# Nanobody design against bacterial acyl carrier protein

The target is a bacterial acyl carrier protein: MTNRDKYDQVFMDCFAVPRDALNEAFVYQCVPAWDSVGHMGMIAALEDTFGIMMETDDIIEFGSYTIGVDKLKKYGVEL

The starting nanobody, numbered sequentially along its chain: DVQLVESGGGLVQPGGSLRLSCAASESISSKAVMAWYRQGPGEQRELVAVIDDRGRTRYADSVKGRFTISRDNAKNMVYLLMSNLRPEDTAVYYCNRFMDGPWGQGTQVTVSS

A model of the two together, with the target as the first chain:
Amino acid sequence: MTNRDKYDQVFMDCFAVPRDALNEAFVYQCVPAWDSVGHMGMIAALEDTFGIMMETDDIIEFGSYTIGVDKLKKYGVEL
Amino acid sequence: DVQLVESGGGLVQPGGSLRLSCAASESISSKAVMAWYRQGPGEQRELVAVIDDRGRTRYADSVKGRFTISRDNAKNMVYLLMSNLRPEDTAVYYCNRFMDGPWGQGTQVTVSS
């Protein structure tokens, strides 16, 4: 699996959405599952998947699927 | 509706310690992700600390090593232990569910000699 495939799978698993939902419009609270609990679950899954530890500011600023792609660059993860 | 009431603020000298408390009007779900925020004079509200449903904690860089968030689910309480306080920690401190609103009145912490 590519890094992008792994990233997408985290979102699909955490939020029970199909891959075609994952775009610029997929933002915090756009589905009921992406609340604060779902958010921290998704962050933990990404950290586990990519072997990283995200900083608090990056966790807060992780407001959408597309923002997250950019945030992961900081941690050496190219999607 | 659960209402969250912050307390324990006050005037403290630099280098001092203070423990803030956050009491819920009803039982807080053990699954809730809880947080402390603060807003200094003329500043935007910023996240200070988070405690997740499993008790894992995260902190803003400005407070790492000095502040400790904890929770007591049996008492419906969330705490923020603040140590080695600095004048720049002066703010109104708010407790809430992580990335949620609305906000309560908060509790004022003033660090001044």

All structures and effects described here are computed predictions, and none has been measured in an experiment.

## 1. R56S + M99L

The first design shortens the binder's Arg56 in CDR2 to serine and replaces Met99 in CDR3 with leucine. The starting nanobody cannot be placed reliably on the target, so what either residue touches is unknown. The pair comes out about level in the prediction. Placement remains uncertain, and the starting sequence stays the best design so far.

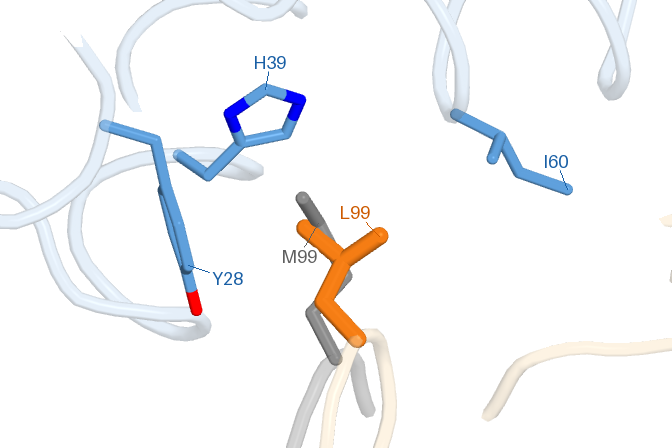
M99L with target Tyr28, His39 and Ile60, showing the old side chain in gray, the new one in orange and target residues in blue. Here and below, any dashes link polar atoms that lie close in one sampled model; some don't hold up in repeat predictions, and the text doesn't count them.

## 2. R58E + M99I

These changes reverse the charge at binder position 58 in CDR2 and put a stiffer, β-branched side chain at 99. Neither original residue has known partners. The design comes out behind in the prediction, with no dependable contacts to show whether charge or shape matters more.

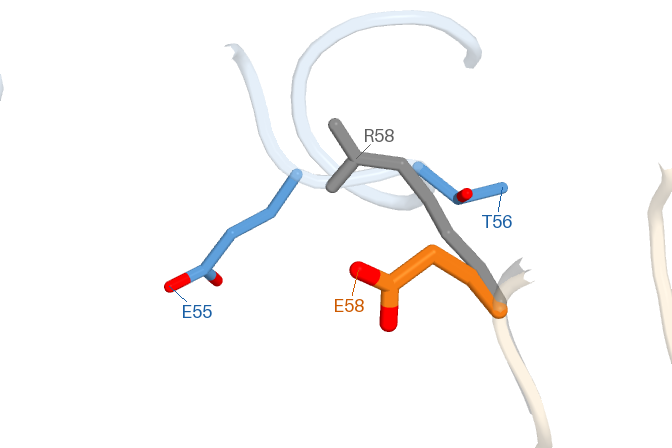
R58E with target Glu55 and Thr56, the old binder overlaid on the new pose.

## 3. R56K + Y59D

Lysine preserves the positive charge at binder position 56, while aspartate replaces the ring of Tyr59 in CDR2 with a short acid. Predicted binding is essentially unchanged. The pose is still unsettled, so this says little about what a well-formed interface would tolerate, and neither change is kept.

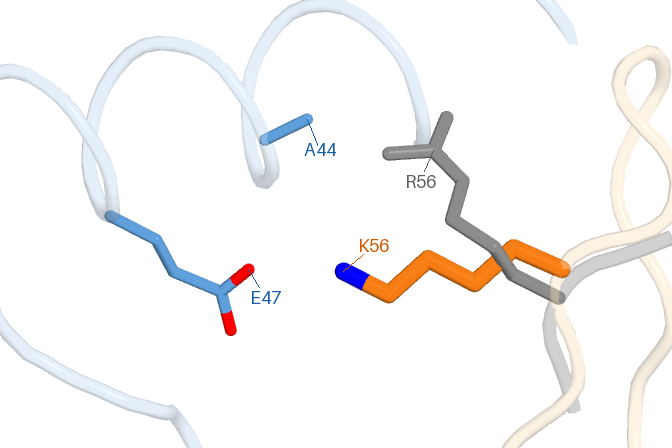
R56K with target Ala44 and Glu47.

## 4. V33N + Y59Q

The binder's Val33 in CDR1 and Tyr59, both without established contacts, become polar amides. Together the changes are predicted to weaken binding. Loss of nonpolar surface could be responsible, though there is no trustworthy structure to check this against.

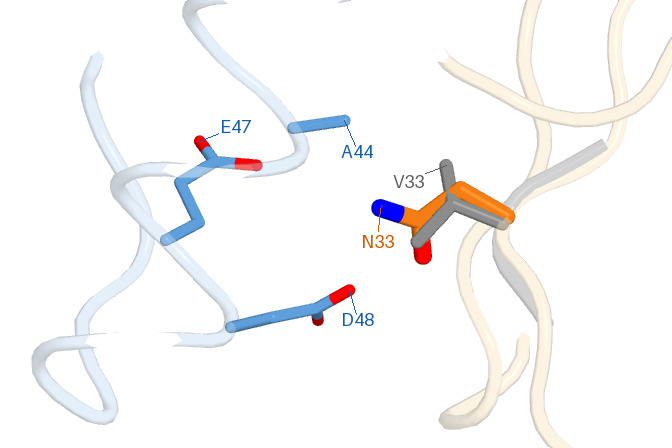
V33N with target Ala44, Glu47 and Asp48, the old binder overlaid on the new pose.

## 5. K31G + V33L

In the binder's CDR1, Lys31 loses its side chain and Val33 grows by one carbon. The prediction puts this design behind the starting sequence. Glycine can loosen a loop and leucine needs more room than valine, but the uncertain geometry leaves the cause open.

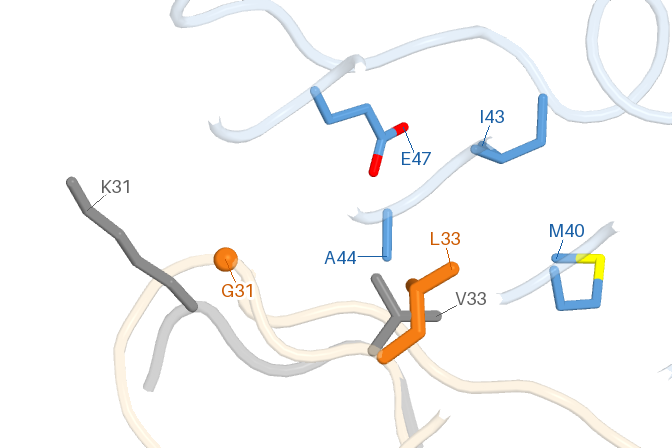
K31G + V33L with target Met40, Ile43, Ala44 and Glu47, the old binder overlaid on the new pose.

## 6. V33Q + Y59W

Binder Val33 becomes a longer, polar glutamine, and Tyr59 becomes a larger aromatic. Binding is predicted to weaken. Unlike design 4, this one retains a ring at 59. Both put an amide at 33, a possible shared cost that neither isolates.

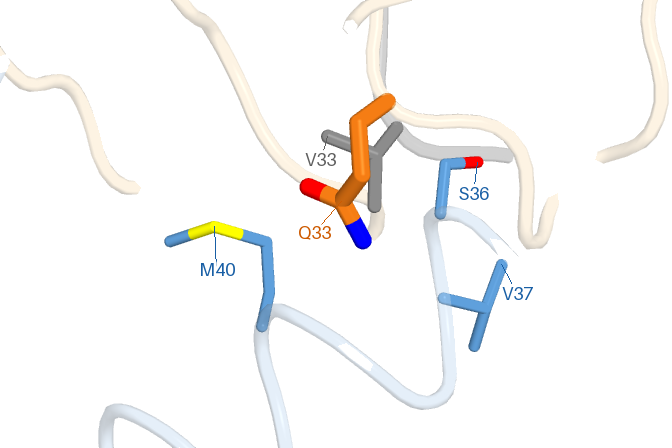
V33Q with target Ser36, Val37 and Met40.

## 7. F98Q + M99L

In CDR3, the binder's Phe98, whose partners are undetermined, gives way to glutamine, and leucine returns at 99. This pair comes out behind in the prediction. Since M99L is also part of the neutral design 1, suspicion falls on the polar residue at 98, although the accompanying changes differ.

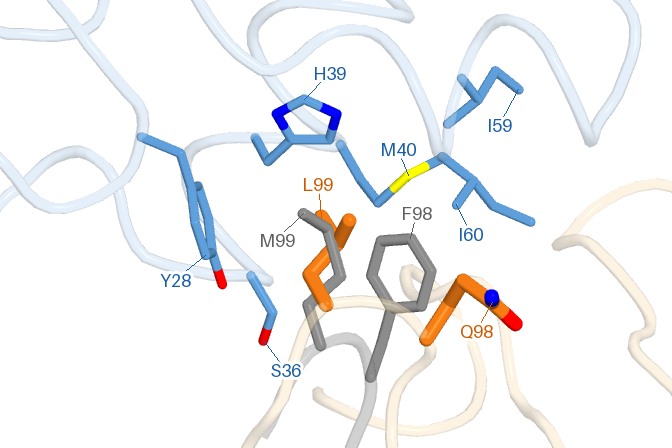
F98Q + M99L with target Tyr28, Ser36, His39, Met40, Ile59 and Ile60.

## 8. V33T + M99W

Threonine keeps the branched shape of binder Val33 but introduces a hydroxyl, and tryptophan replaces flexible Met99 with a broad, rigid ring system. The changes are predicted to weaken binding. Without a settled pose, the effects of polarity and bulk cannot be told apart.

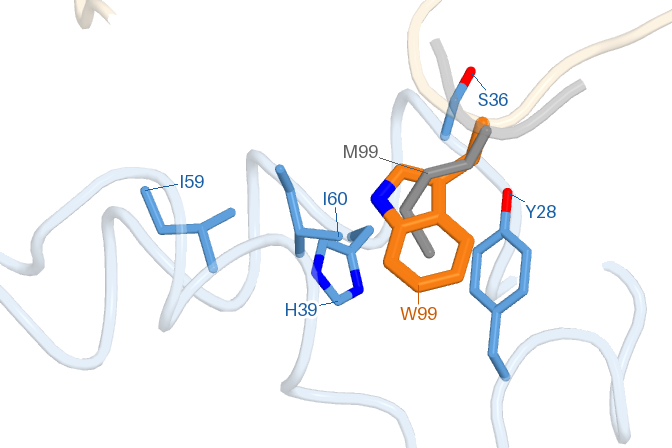
M99W with target Tyr28, Ser36, His39, Ile59 and Ile60.

## 9. K31L + F98Y

The binder trades the charge of Lys31 for a hydrophobic side chain and gains a hydroxyl on the Phe98 ring. The design falls behind in the prediction. Keeping position 98 aromatic does not protect this pair, and no reliable contacts explain the loss.

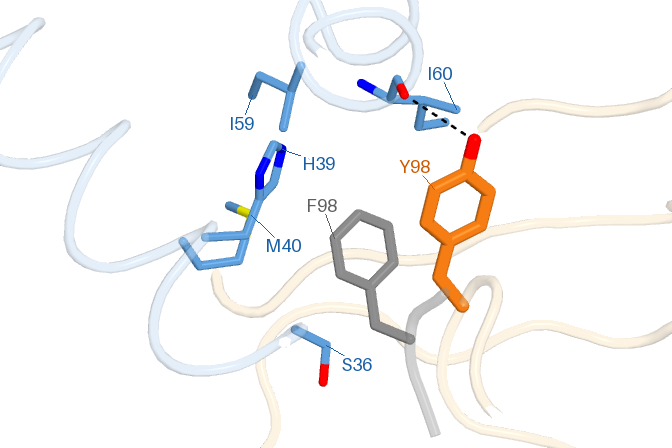
F98Y with target Ser36, His39, Met40, Ile59 and Ile60.

## 10. R58Q + Y59E

Removing the charge of binder Arg58 and placing an acid next door makes CDR2 more negative. Weaker binding is predicted. The target is acidic overall, so repulsion may contribute, but the binder's orientation is too uncertain to identify a repelling pair.

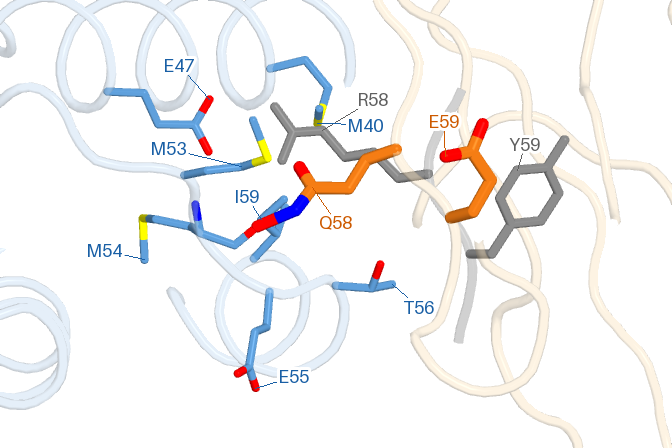
R58Q + Y59E with target residues including Glu47, Met53, Glu55 and Ile59.

## 11. K31S + V33I

Binder Lys31 shrinks to serine, while Val33 gains a carbon and stays β-branched. The result comes out behind in the prediction. Designs 5 and 9 also remove Lys31, whose charge might suit an acidic target, but each carries a second change that could account for its result.

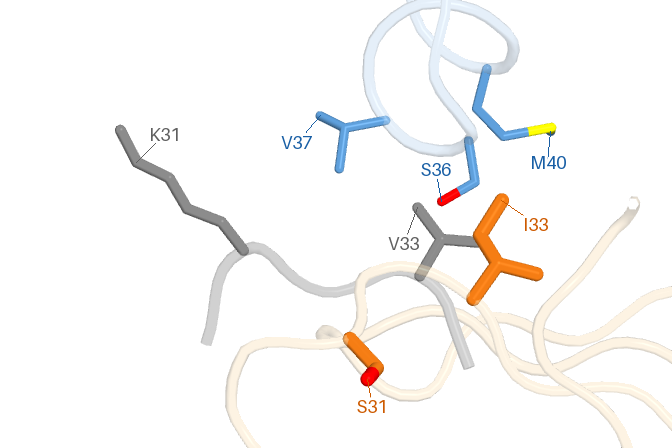
K31S + V33I with target Ser36, Val37 and Met40.

## 12. R58K + F98E

Binder position 58 stays positive as lysine, and hydrophobic Phe98 becomes an acid. This combination is predicted to weaken binding. Glutamate would be costly to bury in place of phenylalanine, though the modelled complex is too doubtful to show that this happens.

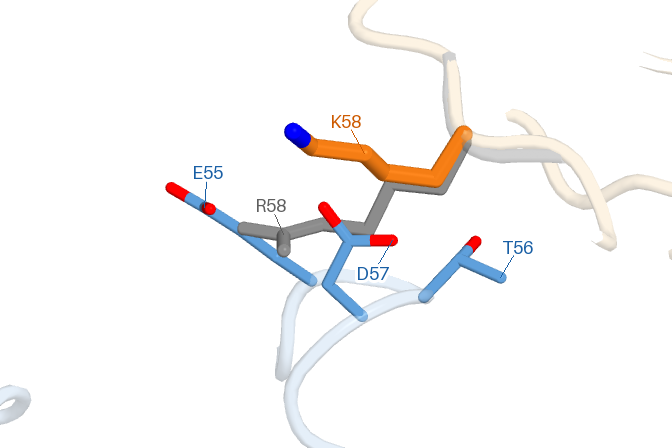
R58K with target Glu55, Thr56 and Asp57, the old binder overlaid on the new pose.

## 13. K31F + R58M

Two positive binder residues, Lys31 and Arg58, become hydrophobic. In the prediction, the design comes out behind the starting sequence, which remains the best design so far. The extra nonpolar surface yields no defined pose, and the reason for the loss is unclear.

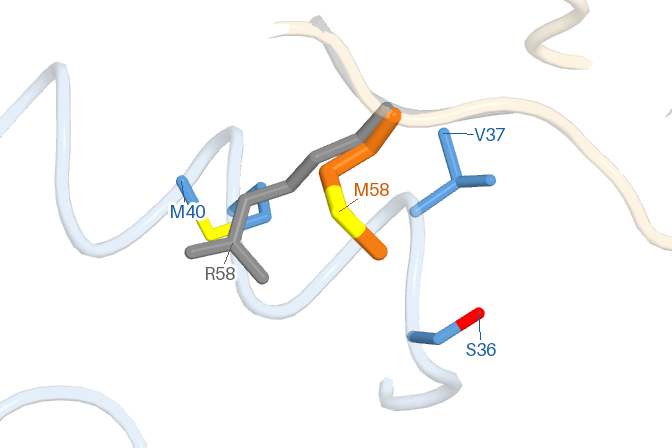
R58M with target Ser36, Val37 and Met40, the old binder overlaid on the new pose.

## 14. T57I + R58H

In the binder's CDR2, Thr57 becomes isoleucine and Arg58 becomes histidine. Neither old residue has assignable contacts. The design comes out far ahead in the prediction, and both changes are carried forward.

The nanobody now takes a defined position. Its His58 forms a hydrogen bond to target Glu47 and rests against both Glu47 and Ile59. A compact ring with polar nitrogens plausibly suits a spot where an acid lies beside a hydrophobic side chain. Arginine lacks that shape, as do the glutamate, glutamine, lysine and methionine tried earlier. Binder Ile57 makes no lasting contact with the target but could shape the loop, so the gain belongs to the pair.

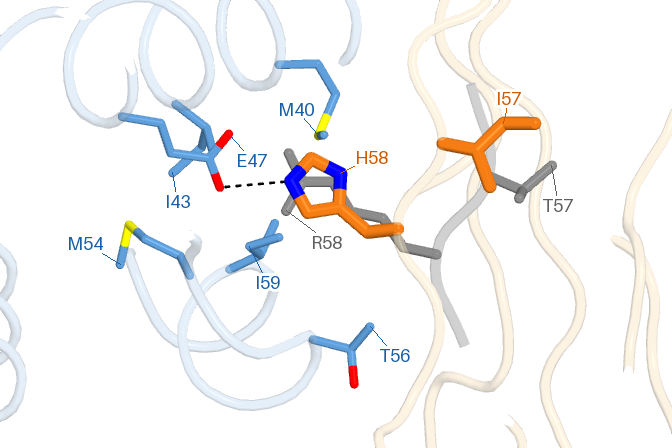
T57I + R58H with target Met40, Ile43, Glu47, Met54, Thr56 and Ile59.

## 15. D100E + G101E

Building on design 14, the binder's CDR3 residues Asp100 and Gly101 both become glutamate. Neither touches the target consistently beforehand. The changes are predicted to strengthen binding, making this the best design so far.

Glu100 only grazes target Ser36, and Glu101 finds no stable partner, so the contacts do not explain the gain. Replacing glycine may restrict the loop's motion, but that is conjecture.

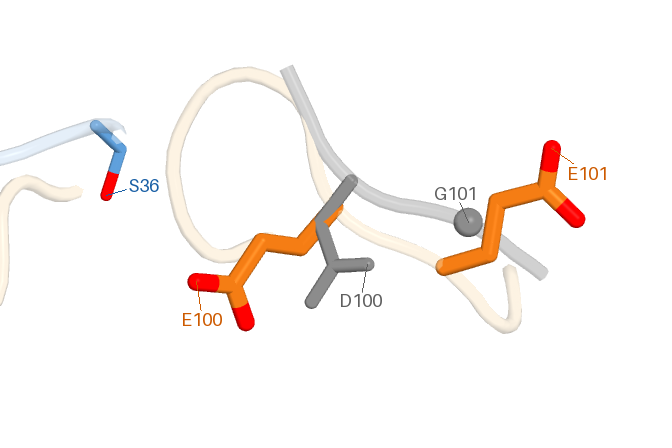
D100E + G101E with target Ser36.

## 16. M34L + F98L

Two binder residues in design 15 become leucine. Met34 in CDR1 has no persistent target contact, whereas Phe98 lies against target His39, Met40, Ile59 and Ile60. The design comes out ahead in the prediction, and both changes are kept.

Leu34 also stays off the target, and Leu98 touches only Met40. Elsewhere, binder Met99 gains contact with target Ile60, and the framework residue Leu47 gains a backbone hydrogen bond to target Thr56. Binder Glu46 also approaches target Asp57, a potentially repulsive pairing. A smaller side chain that remains hydrophobic at 98 may let the nanobody settle differently, which the earlier glutamine, glutamate and tyrosine would not offer. Those were tried in another background, however, and M34L could contribute indirectly.

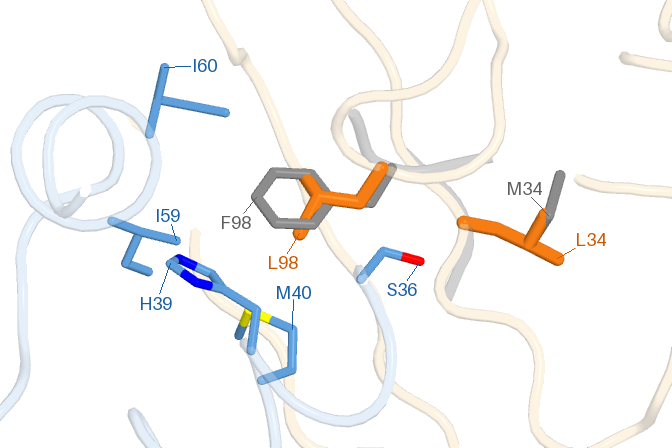
M34L + F98L with target Ser36, His39, Met40, Ile59 and Ile60.

## What the target wants from a binder

The best design overall carries M34L + T57I + R58H + F98L + D100E + G101E. It comes out far ahead of the start in the prediction, with a confidently modelled interface.

Final sequence: DVQLVESGGGLVQPGGSLRLSCAASESISSKAVLAWYRQGPGEQRELVAVIDDRGRIHYADSVKGRFTISRDNAKNMVYLLMSNLRPEDTAVYYCNRLMEEPWGQGTQVTVSS

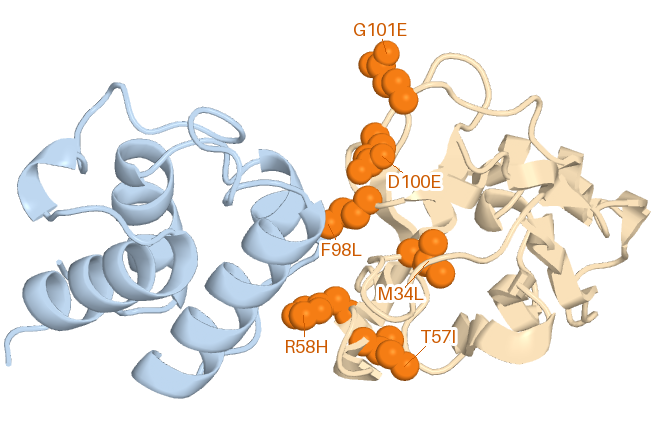
The final complex, with the target in pale blue, the binder in pale orange and side chains that differ from the start as orange spheres.

The predictions favor aliphatic and flexible hydrophobic side chains over the target's nonpolar helical surface. Binder Val33 covers target Val37 and Met40, with binder Leu98 and Asp52 also against Met40. Binder Met99 reaches target Tyr28, Ser36, His39 and Ile60, while framework Leu47 lies against target Thr56 and Ile60.

At the acidic edge, they favor hydrogen bond donors and positive charge. Binder His58 pairs with target Glu47 while touching Met53 and Ile59. Binder Arg56 rests on target Ala44 and forms salt bridges to Glu47 and Asp48. The binder's Leu34, Ile57, Glu100 and Glu101 belong to favored pairs despite little or no direct contact.

The predictions discourage replacing binder Lys31 or Val33, adding polarity at 98, or using isoleucine or tryptophan at 99. These cautions are tentative, since they come from paired changes in poorly defined complexes. Binder Glu46 and Asp61 remain near target Asp57 and Glu55, respectively, and whether relieving those like charges would improve predicted binding is untested.